Interviewer: The target is a DUF982 domain-containing protein from Rhizobiaceae, with this sequence: MLINTWSRPVQIELGPSGSRSVNGPFEAMIYLTDLWPNRSGLHFIRARNACKAAVAGRKNPEDARSEFLAAAKEIQDATR

The binder is a nanobody, which starts as: EVQLVESGGGLVQPGGSLRLSCAASGRTSSIIFMAWYRQAPGKGRELVAGIFGKSITNYADSVKGRFTISRDNAKNTLYLQMNSLRPEDTAVYYCVAARSVSSLGGVPREGDADYWGQGTLVTVSS

Predicted complex (target, then binder):
């Protein structure tokens, strides 16, 4: 298993449940797969693919973090 | 905060079946992992089966093909269907939940589980 945590967690907002701290690409994949409010955005698609690749060891985990951060911002912007 | 209440344990003959239930209540919205652990007499606790989010499952090798984990999201209830039971399945079964799963292999370490139920005893004996 390569590094399964990010150097800095990503904070996400999931509506009235409040914020969550996401610590790595595996946790991110759980959120993107089963708990994401909107699965149609470009950044969602990129983040899901990047996090799956990072978990499989095919992608740098910090690159997956960047994609996940964009997806998190995408859902935050959509609720404004 | 979160309360977990197990039920469904009991005495069963080898080859029999049981279904364990775990009702979760309280502030459950941030739970991303639920699982069944078990502890046989004189042994440590071990993961039996886990579910990440709503659909991503993992099983101990010793129970694959015999046990099925599932959850009813509407009822906040976790299930473990146990078939083809063997004497070595005798243990106290614990429902567990966690808000984080950043561990090696993607399965929380025993100490990473945020919440534990009281346990339900399963005895498999002829």
């Amino acid at each position: 298993m390569l590094i399964n945590t990010w150097s800095r967690p990503v904070q996400i907002e999931l509506g009235p449940s409040g914020s969550r701290s996401v610590n790595g690409p595996f946790e991110a994949m759980i959120y993107l797969t089963d708990l994401w409010p909107n699965r149609s955005g470009l950044h969602f698609i990129r983040a899901r693919n990047a996090c799956k690749a990072a978990v499989a060891g095919r992608k740098n985990p910090e690159d997956a973090r960047s994609e996940f951060l964009a997806a998190a911002k995408e859902i935050q912007d959509a609720t404004r | 905060e979160v309360q977990l209440v197990e039920s469904g344990g009991g005495l069963v003959q080898p080859g029999g079946s049981l279904r364990l239930s775990c009702a979760a209540s309280g502030r459950t919205s941030s739970i991303i992992f639920m699982a069944w652990y078990r502890q046989a007499p004189g042994k440590g606790r071990e993961l039996v089966a886990g579910i990440f989010g709503k659909s991503i499952t993992n099983y101990a090798d010793s129970v694959k093909g015999r046990f099925t984990i599932s959850r009813d999201n509407a009822k906040n209830t976790l299930y473990l269907q146990m078939n083809s039971l063997r004497p070595e399945d005798t243990a106290v079964y614990y429902c567990v939940a966690a808000r984080s799963v950043s561990s090696l292999g993607g399965v929380p370490r025993e100490g990473d589980a945020d919440y534990w139920g009281q346990g339900t005893l399963v005895t498999v004996s002829s």

Where does it sit?

Designer: Against a helix and a neighboring strand. The target helix offers hydrophobic F26 and I30 alongside acidic E27 and D34, and the strand carries R20. Numbering runs sequentially along each chain, with no antibody scheme. All structures and outcomes here are predictions, with no measurements behind them.

Interviewer: Each round makes swaps in the reference, the best binder so far. What happens with G53R, K54I, S55N and V101N?

Designer: G53 grazes the helix, K54 and S55 hydrogen-bond to target D34, and V101 rests on target F26 and E27. The set is strongly disfavored by the calculation, and no reliable pose emerges. Polar asparagine may suit the aromatic surface poorly, though no swap is isolated.

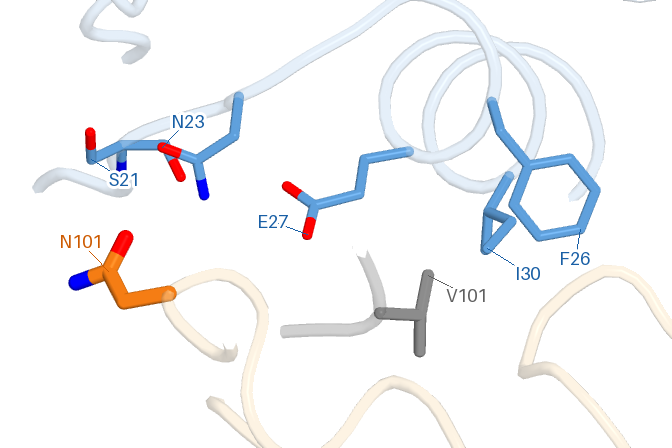
V101N overlaid on the reference pose, with the old side chain gray, the new one orange, and target residues including F26 and E27 blue. The close-ups each come from a single predicted structure, whose polar contacts are dashed; the text follows the consensus of the predictions, so the two can differ.

Interviewer: What about S30R, F52Y, S100R and S102Y?

Designer: S30 touches target R20, and F52 covers target F26 and I30. S100 hydrogen-bonds to target N23 and E27, and the S102 backbone to E27. These swaps are predicted to improve binding and become the reference. R100 forms a salt bridge with target E27, and R30 bonds to the target S19 backbone, despite the like charge of R20 nearby. Y52 keeps the packing, while Y102 has no lasting contact. The new charge pair plausibly helps.

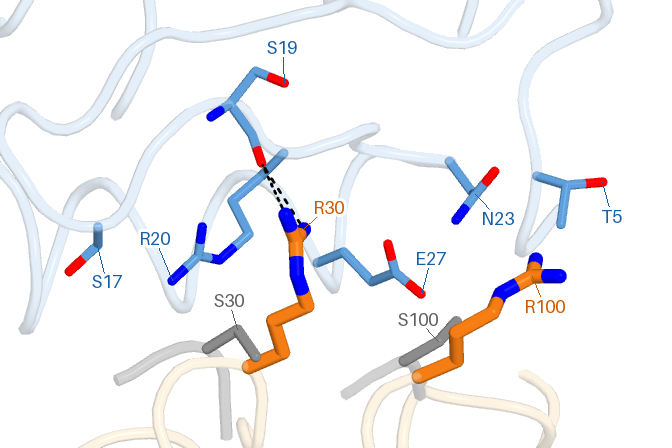
S100R and S30R near target S19, R20 and E27.

Interviewer: And R30I, Y52F, K54Y and L104G?

Designer: R30 bonds to target S19, Y52 covers target F26 and I30, K54 holds target D34, and L104 brushes the target's N-terminus. The calculation rates this about level, so the reference stays. The S19 bond goes, V101 gains a backbone bond to target N23, and both new rings preserve the old contacts. Small gains and losses may cancel.

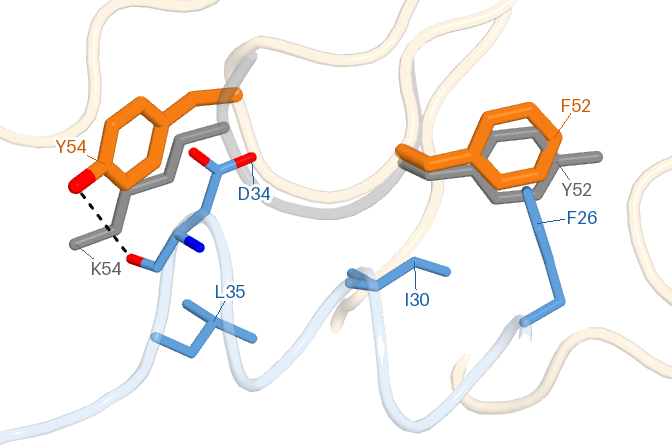
Y52F and K54Y beside target F26, I30 and D34.

Interviewer: How about Y52R, I56V, S103D and L104I?

Designer: Y52 and I56 share target I30, while S103 and L104 skim target N4. The variant is far inferior by the score, with no dependable pose. Replacing a ring with a charge over hydrophobic surface is one likely cost.

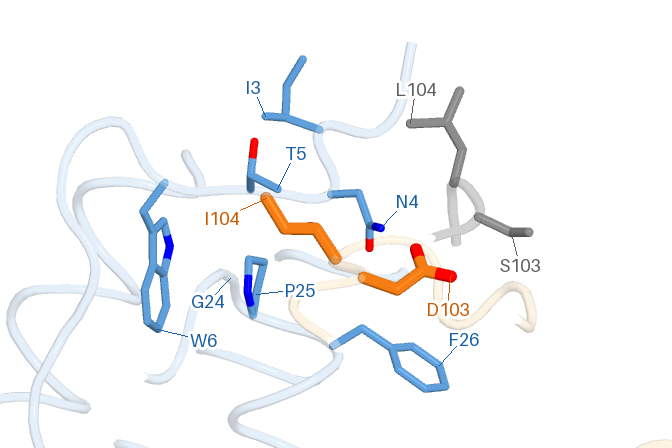
L104I and S103D overlaid on the reference pose near target N4, T5 and F26.

Interviewer: What do I56W, V101R, Y102H and L104Q do?

Designer: I56 lies against target I30 and T33, and V101 against target F26; the others touch little. The swaps are predicted to destabilize the complex greatly, leaving its geometry uncertain. Tryptophan and arginine may be too large here.

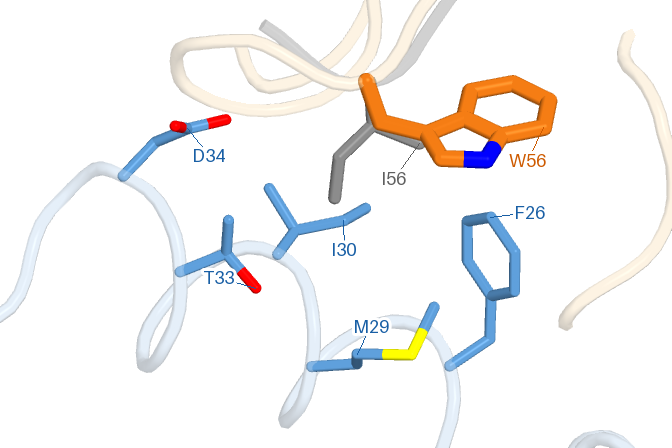
I56W overlaid on the reference pose by target M29, I30 and T33.

Interviewer: And K54Y with P108I?

Designer: K54 leans on target D34 and bonds to it through the backbone; P108 makes no regular contact. The pair is favored by the calculation and carried forward. Y54 keeps that bond and also reaches target L35, I108 stays clear, and V101 gains the backbone bond to target N23. A ring against leucine may help, although K54Y also appears in the earlier level round.

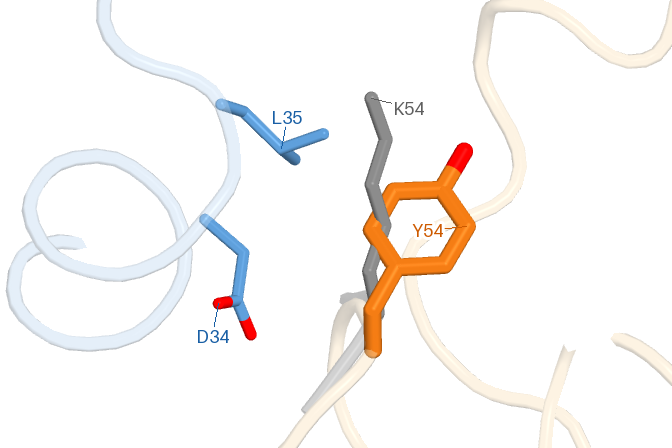
K54Y beside target D34 and L35.

Interviewer: What comes of S29Q, R30E, R100F and L104I?

Designer: S29 and R30 bond to the target strand, R100 pairs with target E27, and L104 now contacts target I3. This is predicted to diminish binding. Q29 adds a hydrogen bond to target S17, but the salt bridge goes, as do the bonds to target S19 and N23. Phenylalanine still lies against N23 but cannot pair with an acid, which may explain part of the drop.

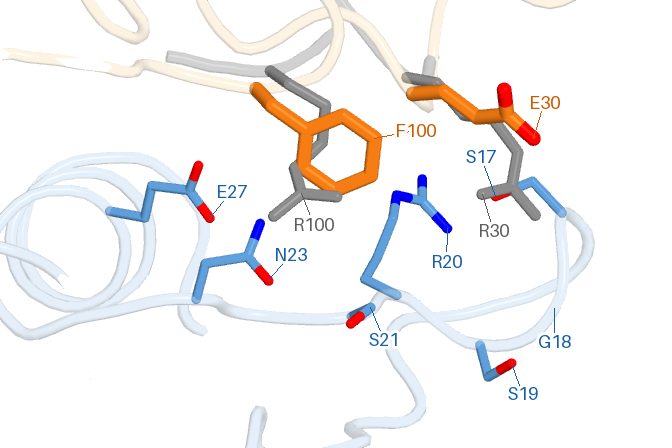
R100F and R30E near target R20, N23 and E27.

Interviewer: Suppose the swaps are S29N, R100H, V101Y and Y102I?

Designer: S29 bonds to target R20, R100 and V101 both engage target E27, and Y102 grazes the target's N-terminus. The calculation heavily disfavors the change and finds no trustworthy pose. Mostly neutral histidine probably weakens the charge pairing, and tyrosine may overfill valine's space.

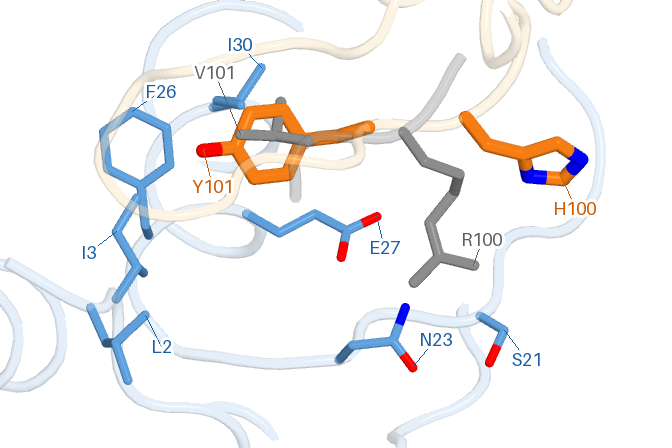
V101Y and R100H with target N23, F26 and E27.

Interviewer: What about I32N, Y52I, G53K and S55H?

Designer: I32 nestles against target E27, I30 and Y31, Y52 and G53 also face the helix, and S55 bonds to target D34. Binding is predicted to be severely impaired, with no clear placement. Lost hydrophobic cover around target I30 could contribute.

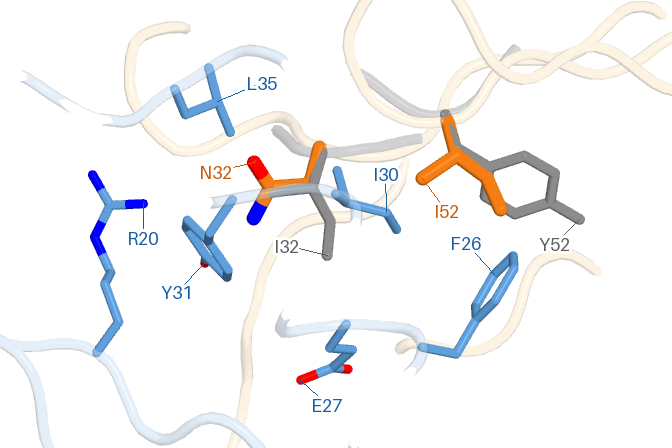
Y52I and I32N overlaid on the reference pose at target F26, I30 and Y31.

Interviewer: And R30Q, I32L, R100L and V101N?

Designer: R30 meets the target strand, and the other three converge on target E27. By the score this is greatly inferior, and its pose is unresolved. Removing the charge at binder position 100 while making 101 polar seems a poor match for an acid beside an aromatic ring.

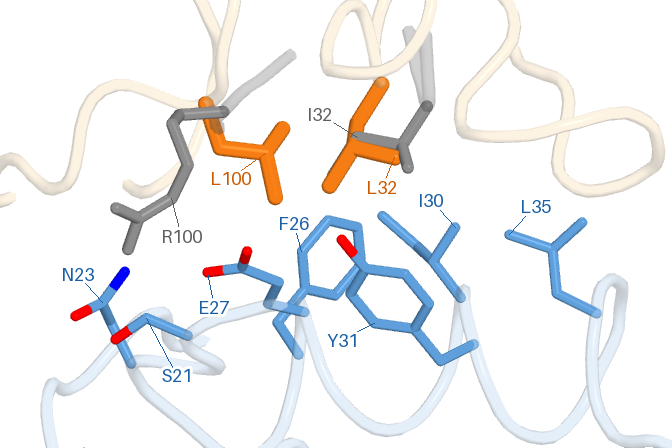
I32L and R100L with target E27, I30 and Y31.

Interviewer: How do F33Y, N58K, L104G and G105N fare?

Designer: Only L104 has a steady contact beforehand, with target I3. The set is predicted to stabilize the complex and becomes the reference. K58, G104 and N105 lightly touch target F26, while Y33 makes no lasting contact. Elsewhere, I56 reaches target M29, and R100 trades its packing against target N23 for a bond to the target S21 backbone. The loops may settle differently, but the light new contacts hardly explain the gain themselves.

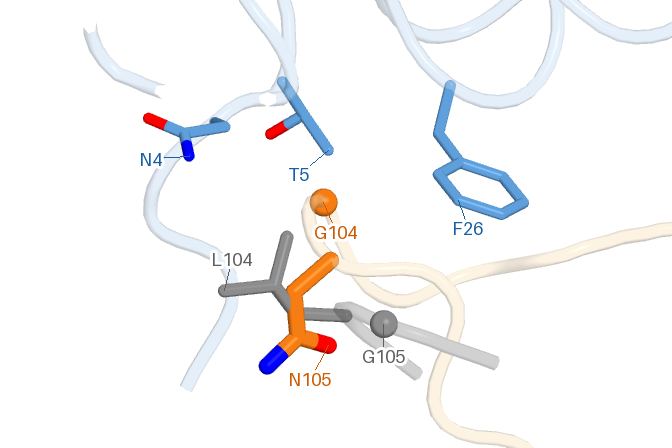
L104G and G105N near target N4, T5 and F26, with the old binder overlaid on the new pose.

Interviewer: What follows from I32F, K58N, R100S and V101P?

Designer: I32, R100 and V101 surround target E27, and K58 brushes target F26. The swaps are predicted to diminish binding sharply, and no convincing pose appears. Serine cannot make the salt bridge and proline has no backbone NH to donate, so both could loosen the hold on E27.

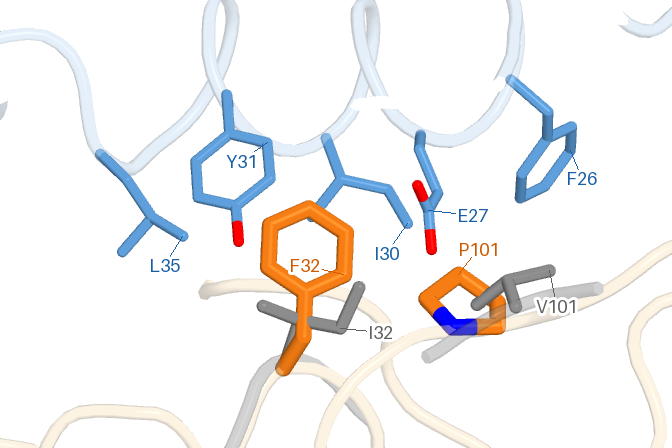
I32F and V101P overlaid on the reference pose by target F26, E27 and Y31.

Interviewer: And R30E with Y52F?

Designer: R30 bonds to target S19 beside R20, and Y52 covers target F26 and I30. Predicted binding is essentially unchanged, so the reference stands. E30 only grazes target R20, F52 packs as tyrosine does, and V101 adds packing against target E27. The hydroxyl and the S19 bond both look dispensable, though relief of charge repulsion may offset a loss.

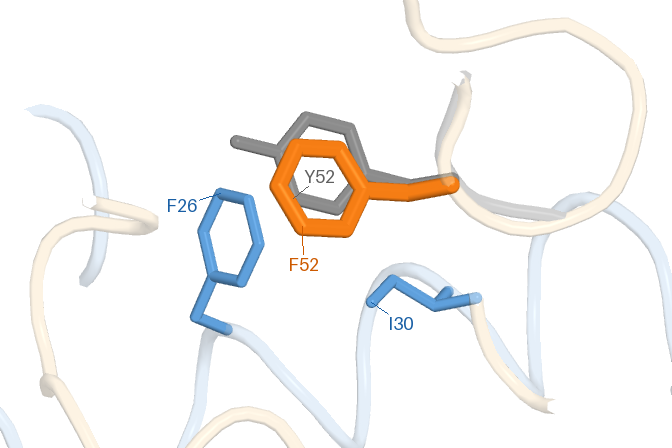
Y52F against target F26 and I30.

Interviewer: What about I32V, G53A, I56N and R100D?

Designer: I32 and G53 face the helix, I56 spans target M29, I30 and T33, and R100 pairs with target E27. This is strongly disfavored by the calculation, without a settled pose. Aspartate would be expected to repel E27, and asparagine would put a polar group on a largely hydrophobic patch.

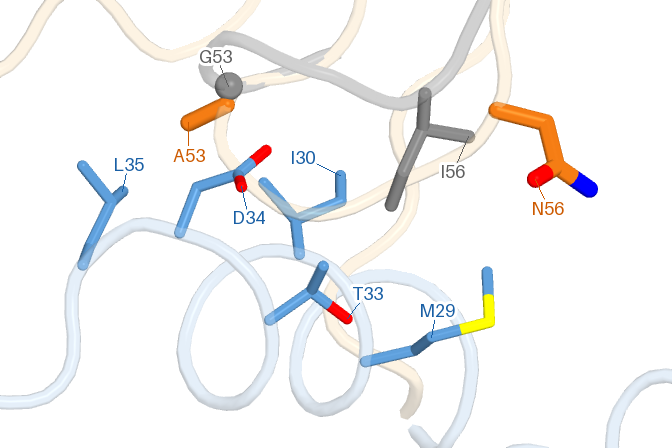
I56N and G53A overlaid on the reference pose near target M29, I30 and D34.

Interviewer: How about Y52L, S55N, R100H and V101Y?

Designer: Y52 and V101 share target F26, while S55 and R100 hold target D34 and E27 respectively. The complex is predicted to be badly destabilized, with no reliable arrangement. The swaps may disturb the packing and both acid contacts at once.

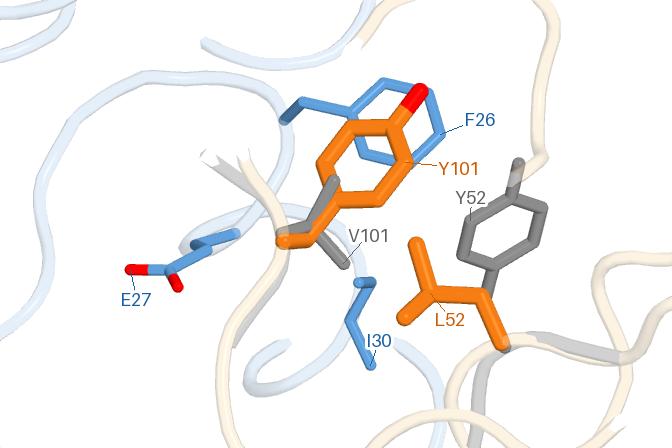
V101Y and Y52L overlaid on the reference pose at target F26, E27 and I30.

Interviewer: What happens with R30E, S55N, G104S and G106L?

Designer: R30 bonds to target S19, S55 to target D34, and both glycines skim target F26. The variant is far inferior by the score and cannot be placed with confidence. Since R30E is tolerated alongside Y52F, suspicion falls on losing the serine or crowding the glycine positions in CDR3.

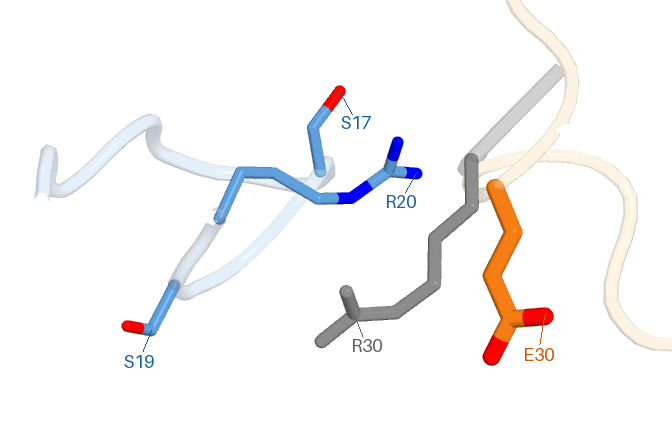
R30E with target S17, S19 and R20.

Interviewer: And R30A, Y52H, R100Y and S103R?

Designer: Both arginines bond to the target strand, R100 also pairs with target E27, and Y52 covers target F26, which S103 brushes. These swaps are predicted to impair binding greatly, leaving the pose in doubt. A more polar ring and a missing salt bridge are plausible causes.

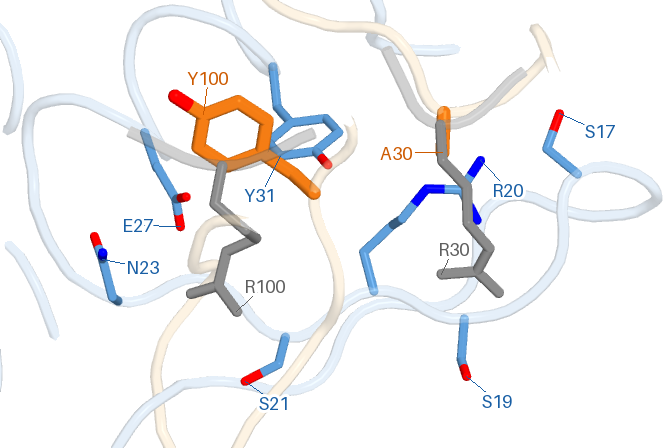
R100Y and R30A overlaid on the reference pose near target S19, S21 and E27.

Interviewer: What do S29Y, G53K, Y54R and R100N give?

Designer: S29 bonds to target R20, G53 and Y54 sit by target D34, and R100 links target S21 and E27. The calculation disfavors them by a wide margin and yields no firm pose. Lysine may not fit where glycine approaches the helix, and asparagine lacks arginine's charge and reach.

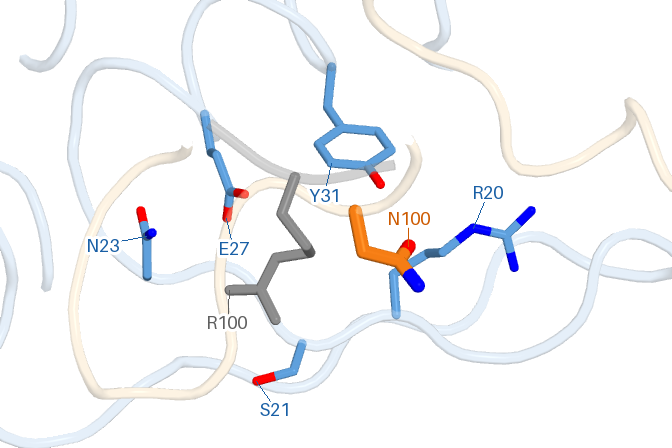
R100N overlaid on the reference pose beside target S21 and E27.

Interviewer: What about S29A, R30E, R100K and S103L?

Designer: S29 and R30 bond to the target strand, R100 links target S21 and E27, and S103 grazes target T5 and F26. Binding is predicted to diminish steeply. A29 keeps the backbone bond to target R20, and K100 the bond to target S21, but the salt bridge disappears. E30 only rests on target R20, L103 has no steady partner, I56 loses target M29, and V101 loses its bond to target N23. Positive charge alone may be insufficient at position 100, though lysine is not tested separately.

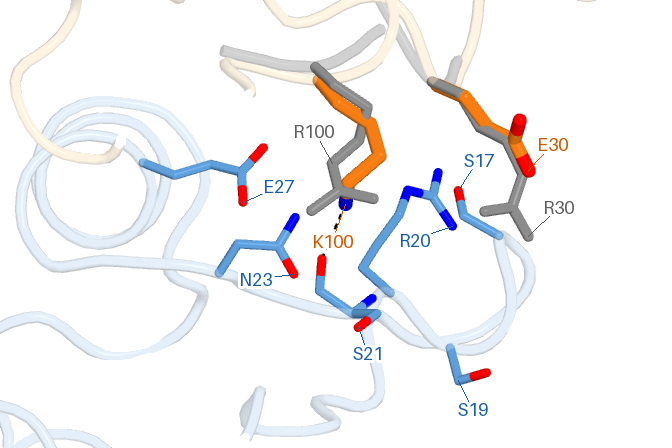
R100K and R30E near target R20, S21 and E27.

Interviewer: Which design is best overall?

Designer: The one carrying S30R, F33Y, F52Y, K54Y, N58K, S100R, S102Y, L104G, G105N and P108I. It is far superior to the start by the score, with a moderately confident predicted interface. Its sequence is: EVQLVESGGGLVQPGGSLRLSCAASGRTSRIIYMAWYRQAPGKGRELVAGIYGYSITKYADSVKGRFTISRDNAKNTLYLQMNSLRPEDTAVYYCVAARRVYSGNGVIREGDADYWGQGTLVTVSS

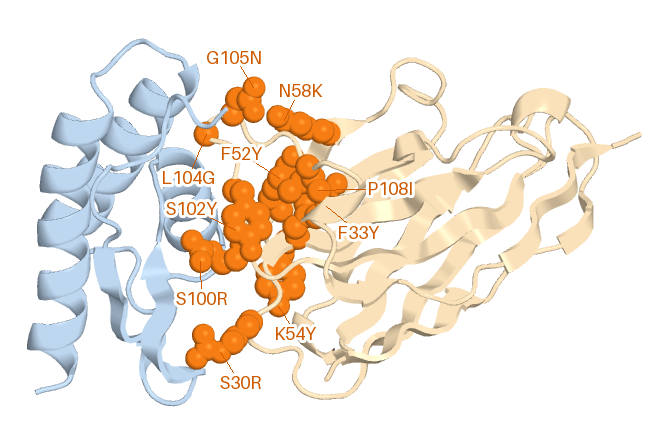
The whole final complex, with the target pale blue, the binder pale orange, and side chains that differ from the start as orange spheres.

Interviewer: What does this target want from a binder?

Designer: The predictions favor hydrophobic cover over the helix, with polar partners for its acids. On the binder, that means branched I32, I56 and V101, plus phenylalanine or tyrosine at 52, around target F26 and I30. For target E27, they favor arginine at binder position 100, supported by the V101 backbone. For target D34, they favor small, hydrogen-bonding S55 beside Y54, whose ring extends to target L35. Binder position 30 appears more forgiving.

They argue against charged or polar replacements in the hydrophobic group, against giving up R100, and against added bulk at binder G53 or V101. Because the swaps come in groups, each of these preferences remains an inference.